Client: The target is an HPt domain-containing protein from Kiloniella.

Target sequence: MSNEVGEETIPFLVEQFRTDLRTHLAGVLDAARVHDVQELERESHTLKSVSGTFGALRLQERMRLINEACRRGEHEPAFKLVADVGDIGSLTMKAYQDN

Starting binder sequence: SNEDDEILDIIEDIIYKIVRNVIEISKEIAESGGVSDSDSEVLKTLLSLVIYLKIILKELEENTDDEFNKEVIDWYLRLLDILEKIIKKLMKK

The two are predicted to dock like this:
Amino acid sequence: MSNEVGEETIPFLVEQFRTDLRTHLAGVLDAARVHDVQELERESHTLKSVSGTFGALRLQERMRLINEACRRGEHEPAFKLVADVGDIGSLTMKAYQDN
Amino acid sequence: SNEDDEILDIIEDIIYKIVRNVIEISKEIAESGGVSDSDSEVLKTLLSLVIYLKIILKELEENTDDEFNKEVIDWYLRLLDILEKIIKKLMKK
């Protein structure tokens, strides 16, 4: 339709965010499923930053808590914190839908 | 290190504010068809900040041993590249 920068800027930027959010959210959930603490630490660290730069504050705070637990060696608390991340992530993805 | 984590948290907050301002100005341009003088000055400031943050982040990446922080820095740099291109297009350069 339109090729004007102003009309395409927000959908393009939001799609970049949604792609990164989807990727790292899947990474967090998969790491917890297989009990890979190192991968959980890696993915939660990245997703905290992705969430923060786009103002996804609920997801950001949960990732911060998970990451801190991983860094402290508190592995079972970290995995317990993932339990409702799927729900938080789904709400976050919905809030940043195209259109 | 803890100092690197604190620096990255500050940079994250700055990037968040840049993203918010770019989105808001983009909406105003799409609705009005033009860039106000006030928005033009904000865009110039945002562009300078993006360029400065890229320099800081590249130096931090070169000096950190933390693999997880390097991954976050790489992601910030990719986002800042996108923001730089968007800001320049909004400024009509």

Consultant: All structures here are modelled and all effects on binding are predicted by scoring them, so nothing is measured.

Client: What does K27->I, in helix 1 of the binder, do?

Consultant: It is predicted to be deleterious. Both side chains rest against the target's I10, so isoleucine finds no new partner, while binder S26 loses contact with target I10 and binder L83 with target L13. The extra hydrophobicity seems to buy nothing here, and the starting sequence remains the working design.

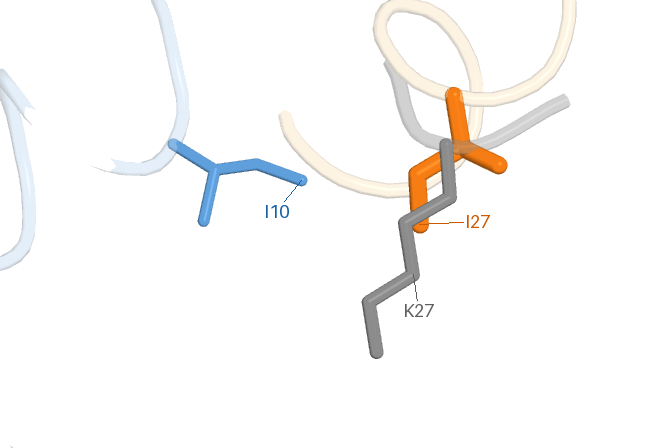
K27->I beside target I10, with the old side chain in gray, the new one in orange and the target in blue. These views use one predicted model apiece and draw its polar contacts as dashes; the text goes by what most predictions agree on, which may be fewer bonds.

Client: How about S26->D in helix 1 with K85->S in helix 3?

Consultant: Predicted binding is improved, and this becomes the working design. K85 has no steady partner, whereas S85 hydrogen-bonds to the target's E8. D26 keeps target I10 but gives up T9. Binder I82 gains target L13 and binder I86 gains target E8 and I10, although binder K27 and L83 lose contacts. The small serine may let helix 3 settle closer, but neither substitution can be credited separately.

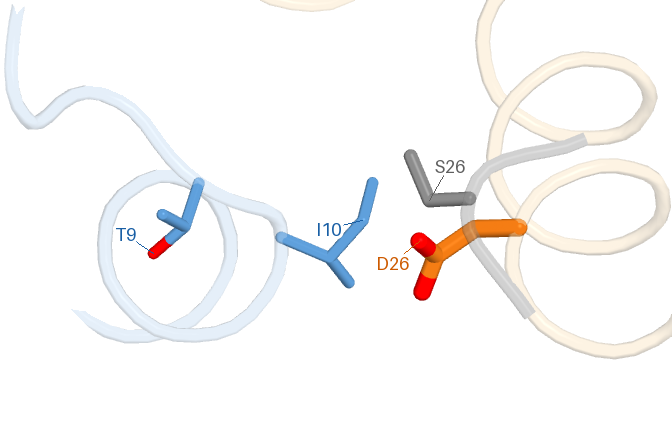
S26->D with the target's T9 and I10.

Client: What if helix 1 takes E12->D, V19->F and I23->K?

Consultant: That design is far inferior by the score. Binder E12 forms a salt bridge with the target's K48, hydrogen-bonds to its Q60 and lies against its G52; the shorter aspartate only grazes them. F19 gains target L13 and F54, and K23 still meets target I10. The lost polar bonds, or a charge beside hydrophobic I10, may outweigh the added packing.

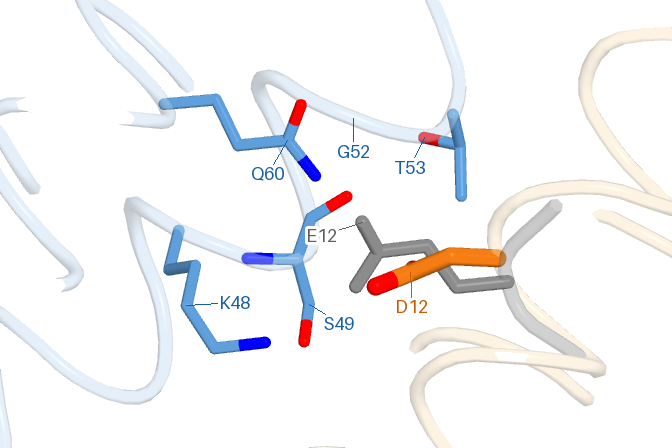
E12->D among target K48, S49, G52, T53 and Q60.

Client: And F68->L, L83->K and K89->Q, all in helix 3?

Consultant: Predicted binding is greatly reduced. In the working design, F68 lies across target E41, R42 and H45, L83 brushes target L13, and K89 skims target E7 and E8. The variant cannot be placed reliably, so its contacts are unknown. A lysine facing the nonpolar L13 is one plausible cost.

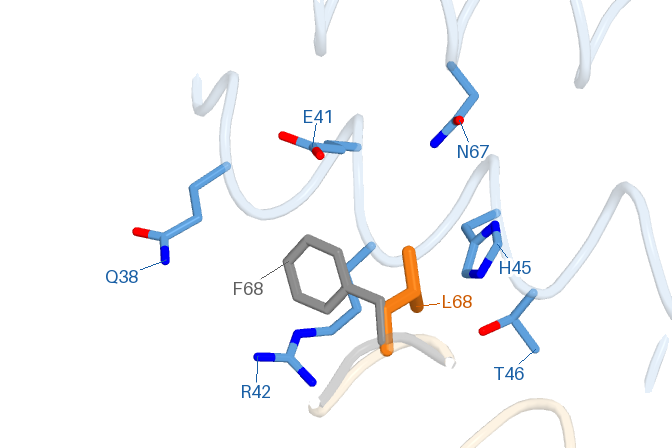
F68->L laid onto the earlier design's pose, near target E41, R42 and H45.

Client: How do E71->M and I82->L fare in that helix?

Consultant: The pair is predicted to be strongly deleterious. Methionine still touches the target's R42 but cannot form glutamate's salt bridge with it. L82 retains isoleucine's contacts with target F12 and L13 and adds E8. That makes the missing charge the likelier cause, though it is not isolated.

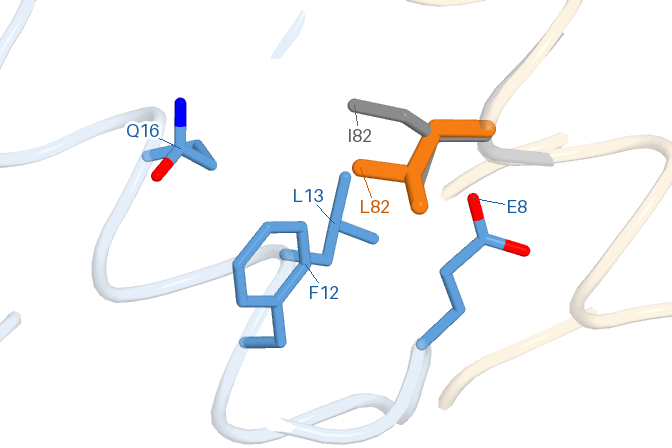
I82->L with target E8, F12, L13 and Q16.

Client: Suppose E12->D and I23->A in helix 1 join V72->I in helix 3?

Consultant: The result is much inferior by the score, with no dependable binding geometry. Beforehand, E12 pairs with target K48, I23 contacts target I10, and V72 fits against target H45 and S49. Shortening the first two could weaken those interactions, and enlarging the third could crowd its site.

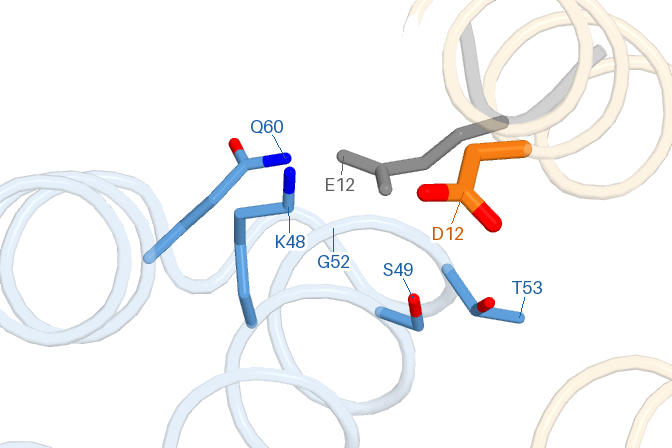
E12->D and the target's K48, G52 and Q60.

Client: What comes of D26->E in helix 1 with L79->I in helix 3?

Consultant: Predicted binding is sharply reduced. Either acid at position 26 contacts the target's I10. Binder L79, however, sits against target T53 and F54, and isoleucine trades both for L13. Branching nearer the backbone may suit this spot poorly, although the glutamate could contribute too.

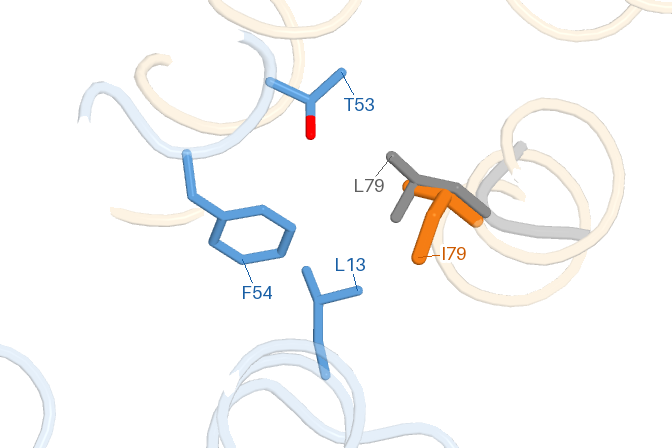
L79->I with target L13, T53 and F54.

Client: And E71->A with I86->R, both in helix 3?

Consultant: Together they are predicted to be highly deleterious, and the binder's placement becomes uncertain. Alanine cannot keep E71's salt bridge to target R42. Binder I86 normally nestles among target E8, T9, I10 and L13, a partly hydrophobic site that may not accommodate a long, charged arginine.

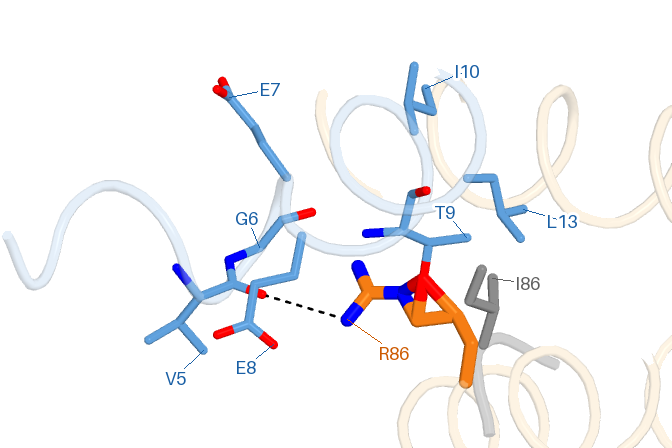
I86->R near target E8, T9, I10 and L13.

Client: What about F68->H and S85->I in the same helix?

Consultant: This design is far inferior by the score. No trustworthy arrangement emerges, so chemistry is the only guide. Isoleucine lacks the hydroxyl that S85 can offer target E8, and histidine presents a smaller, more polar ring to target E41, R42 and H45. Either might matter.

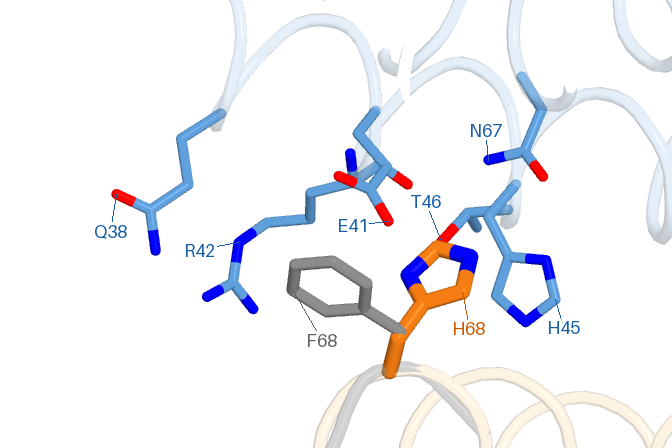
F68->H overlaid on the earlier design's pose, with target E41, R42 and H45.

Client: How does helix 3 respond to F68->M, V72->M and K89->T?

Consultant: Predicted binding is reduced by a wide margin, and the complex is too uncertain to read new contacts from. The original F68 and V72 both touch target H45, while K89 is only marginally involved. Methionine may be too long for valine's place by target S49, which would fit the earlier design containing V72->I.

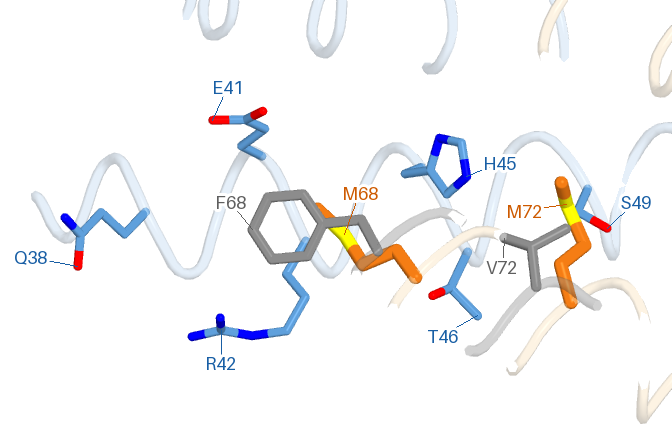
F68->M and V72->M with target E41, R42, H45 and S49.

Client: What happens with just I23->A and K89->Q?

Consultant: They are predicted to be severely deleterious, leaving no well-defined pose. Alanine removes most of the side chain that meets target I10, and glutamine removes a positive charge near the target's acidic E7 and E8. Both are possible causes, but such modest contacts do not readily explain so large a drop.

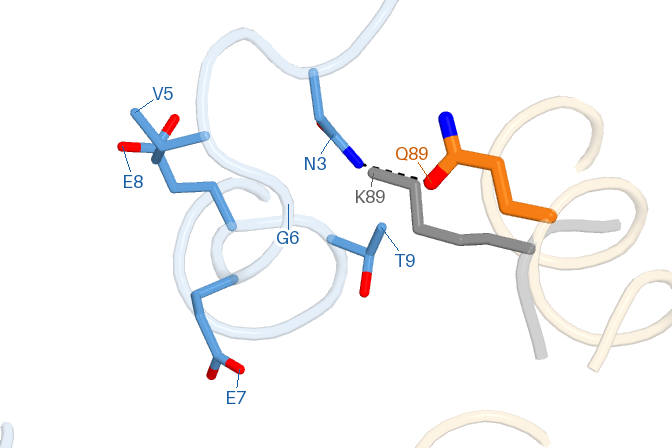
K89->Q beside target V5, E7, E8 and T9.

Client: And F68->S alone?

Consultant: It is predicted to be neutral, so the working design keeps F68. Serine replaces the ring's packing with a hydrogen bond to target H45. Other hydrogen bonds rearrange: binder N69 loses target H45, binder E71 gains target T46, and binder W75 switches from target D20 to T53. The ring thus appears dispensable, which suggests that accompanying substitutions matter in the earlier losses involving position 68.

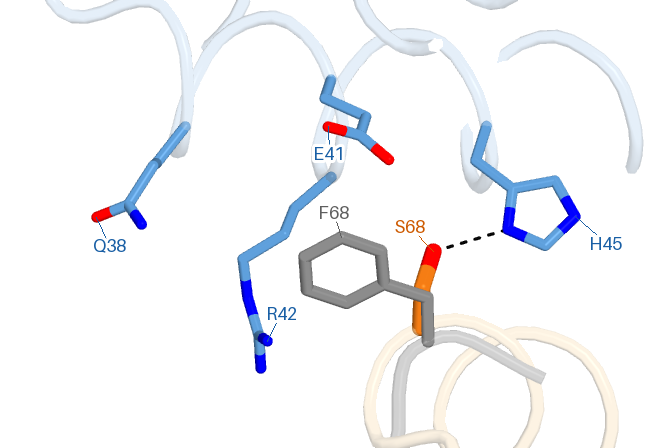
F68->S with target Q38, E41, R42 and H45.

Client: What does F68->H do alongside W75->I, in the middle of helix 3?

Consultant: Predicted binding is much reduced. Binder W75 spans target D20, V50, T53 and F54 and hydrogen-bonds to D20; isoleucine reaches only V50. H68 keeps target R42 and H45 but loses E41. Removing the broad aromatic surface at 75 is probably the greater cost.

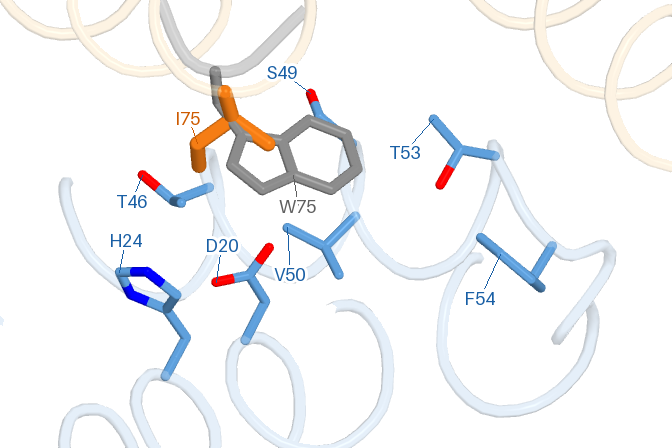
W75->I among target D20, V50, T53 and F54.

Client: How about V22->L in helix 1?

Consultant: It is superior by the score and joins the working design. Valine hardly reaches the target's I10, whereas leucine rests against it, and binder L83 regains target L13. As the only substitution, it earns the credit, most likely because its extra length closes a hydrophobic gap.

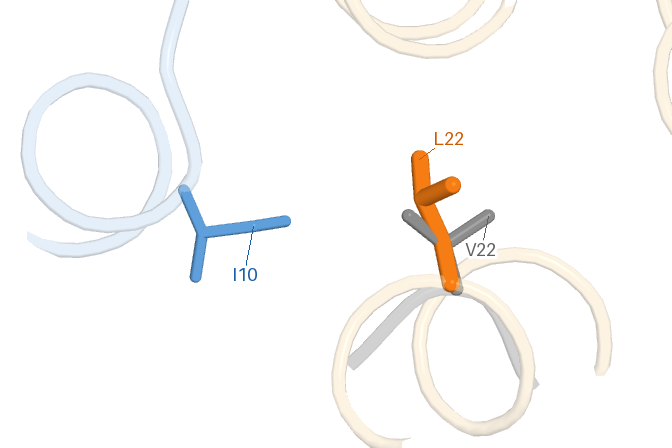
V22->L next to target I10.

Client: What follows from V19->K and A30->K in helix 1, plus F68->S?

Consultant: The combination is predicted to be strongly deleterious, and no credible docking results. Binder V19 lightly touches target L13 and T53, while A30 has no steady partner. Since F68->S is neutral alone in the previous working design, suspicion falls on the lysines, especially K19, which could bury a charge.

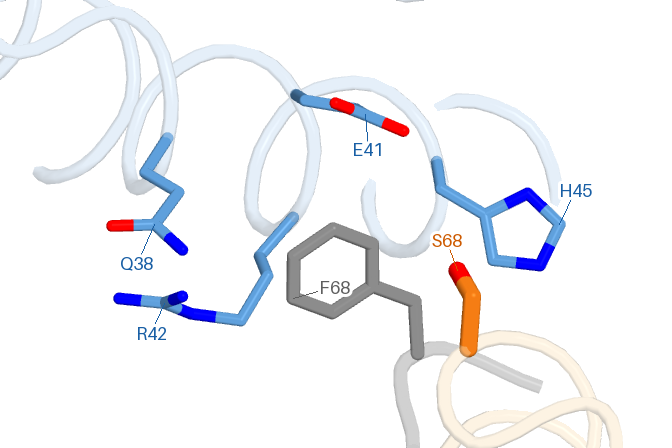
F68->S shown against target E41, R42 and H45.

Client: And E12->N in helix 1 with E71->D and W75->F in helix 3?

Consultant: The set is predicted to be beneficial, and all three enter the working design. N12 gives up target K48 and Q60 but keeps G52 and hydrogen-bonds to the backbone of S49. D71 preserves the salt bridge to target R42. F75 still covers target D20, V50 and T53, without tryptophan's hydrogen bond or F54 contact. Binder K89 gains a salt bridge to target E7, while binder L79 loses target F54. Individual contributions are unresolved, but neither a charge at 12 nor tryptophan at 75 appears essential.

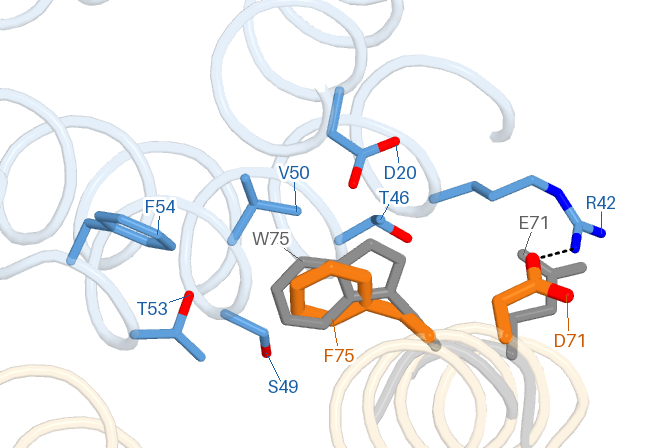
W75->F and E71->D with target D20, R42, V50 and T53.

Client: What is the effect of Y16->F in helix 1?

Consultant: Predicted binding is essentially unchanged, and Y16 stays. Both rings lie against the target's T53, F54 and G55, so the hydroxyl seems to add little.

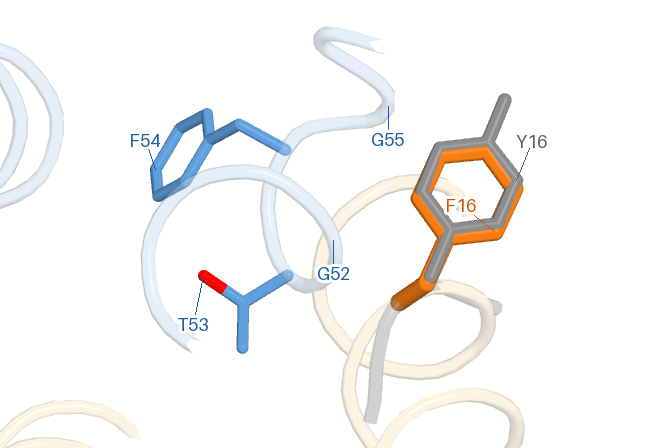
Y16->F with target G52, T53, F54 and G55.

Client: Which design is best overall?

Consultant: The one carrying E12->N, V22->L, S26->D, E71->D, W75->F and K85->S. It is far superior to the start by the score, and its interface is confidently predicted.

Final sequence: SNEDDEILDIINDIIYKIVRNLIEIDKEIAESGGVSDSDSEVLKTLLSLVIYLKIILKELEENTDDEFNKDVIDFYLRLLDILESIIKKLMKK

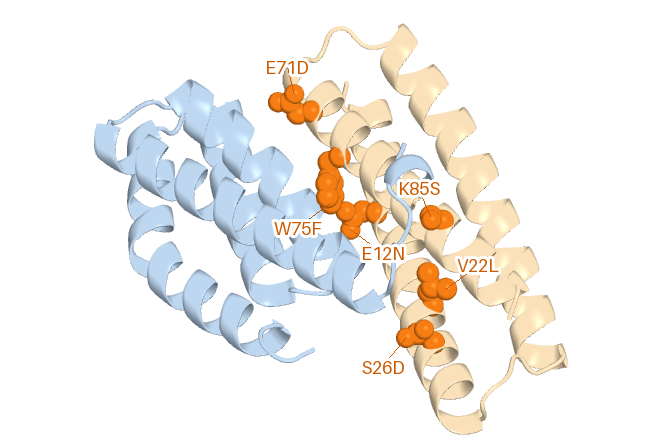
The final complex, with the target in pale blue, the binder in pale orange and side chains that differ from the start as orange spheres.

Client: So what does this target want from a binder?

Consultant: The predictions favor hydrophobic coverage of two areas. The target's I10, F12 and L13 take aliphatic side chains from binder L22, I23, I82, L83 and I86, with the clearest evidence for leucine at 22. The target's stretch from S49 to G55 takes aromatic rings at binder positions 16, 75 and 76, supported by I15, V19, V72 and L79.

Around these areas, the favored design has acids at 5, 9 and 71 for target R71, K48 and R42, respectively. It also offers asparagine at 12 to the target's S49 backbone, serine at 85 to its E8 and lysine at 89 to its E7. Serine is tolerated at binder position 68, as is phenylalanine at 16.

The predictions disfavor positive charges at binder positions 19, 23, 83 and 86, alanine at 23, aspartate at 12, losing the acid at 71, enlarging V72, and isoleucine at 27, 75, 79 or 85. Except at 27, those warnings come from combined substitutions, so each remains an inference.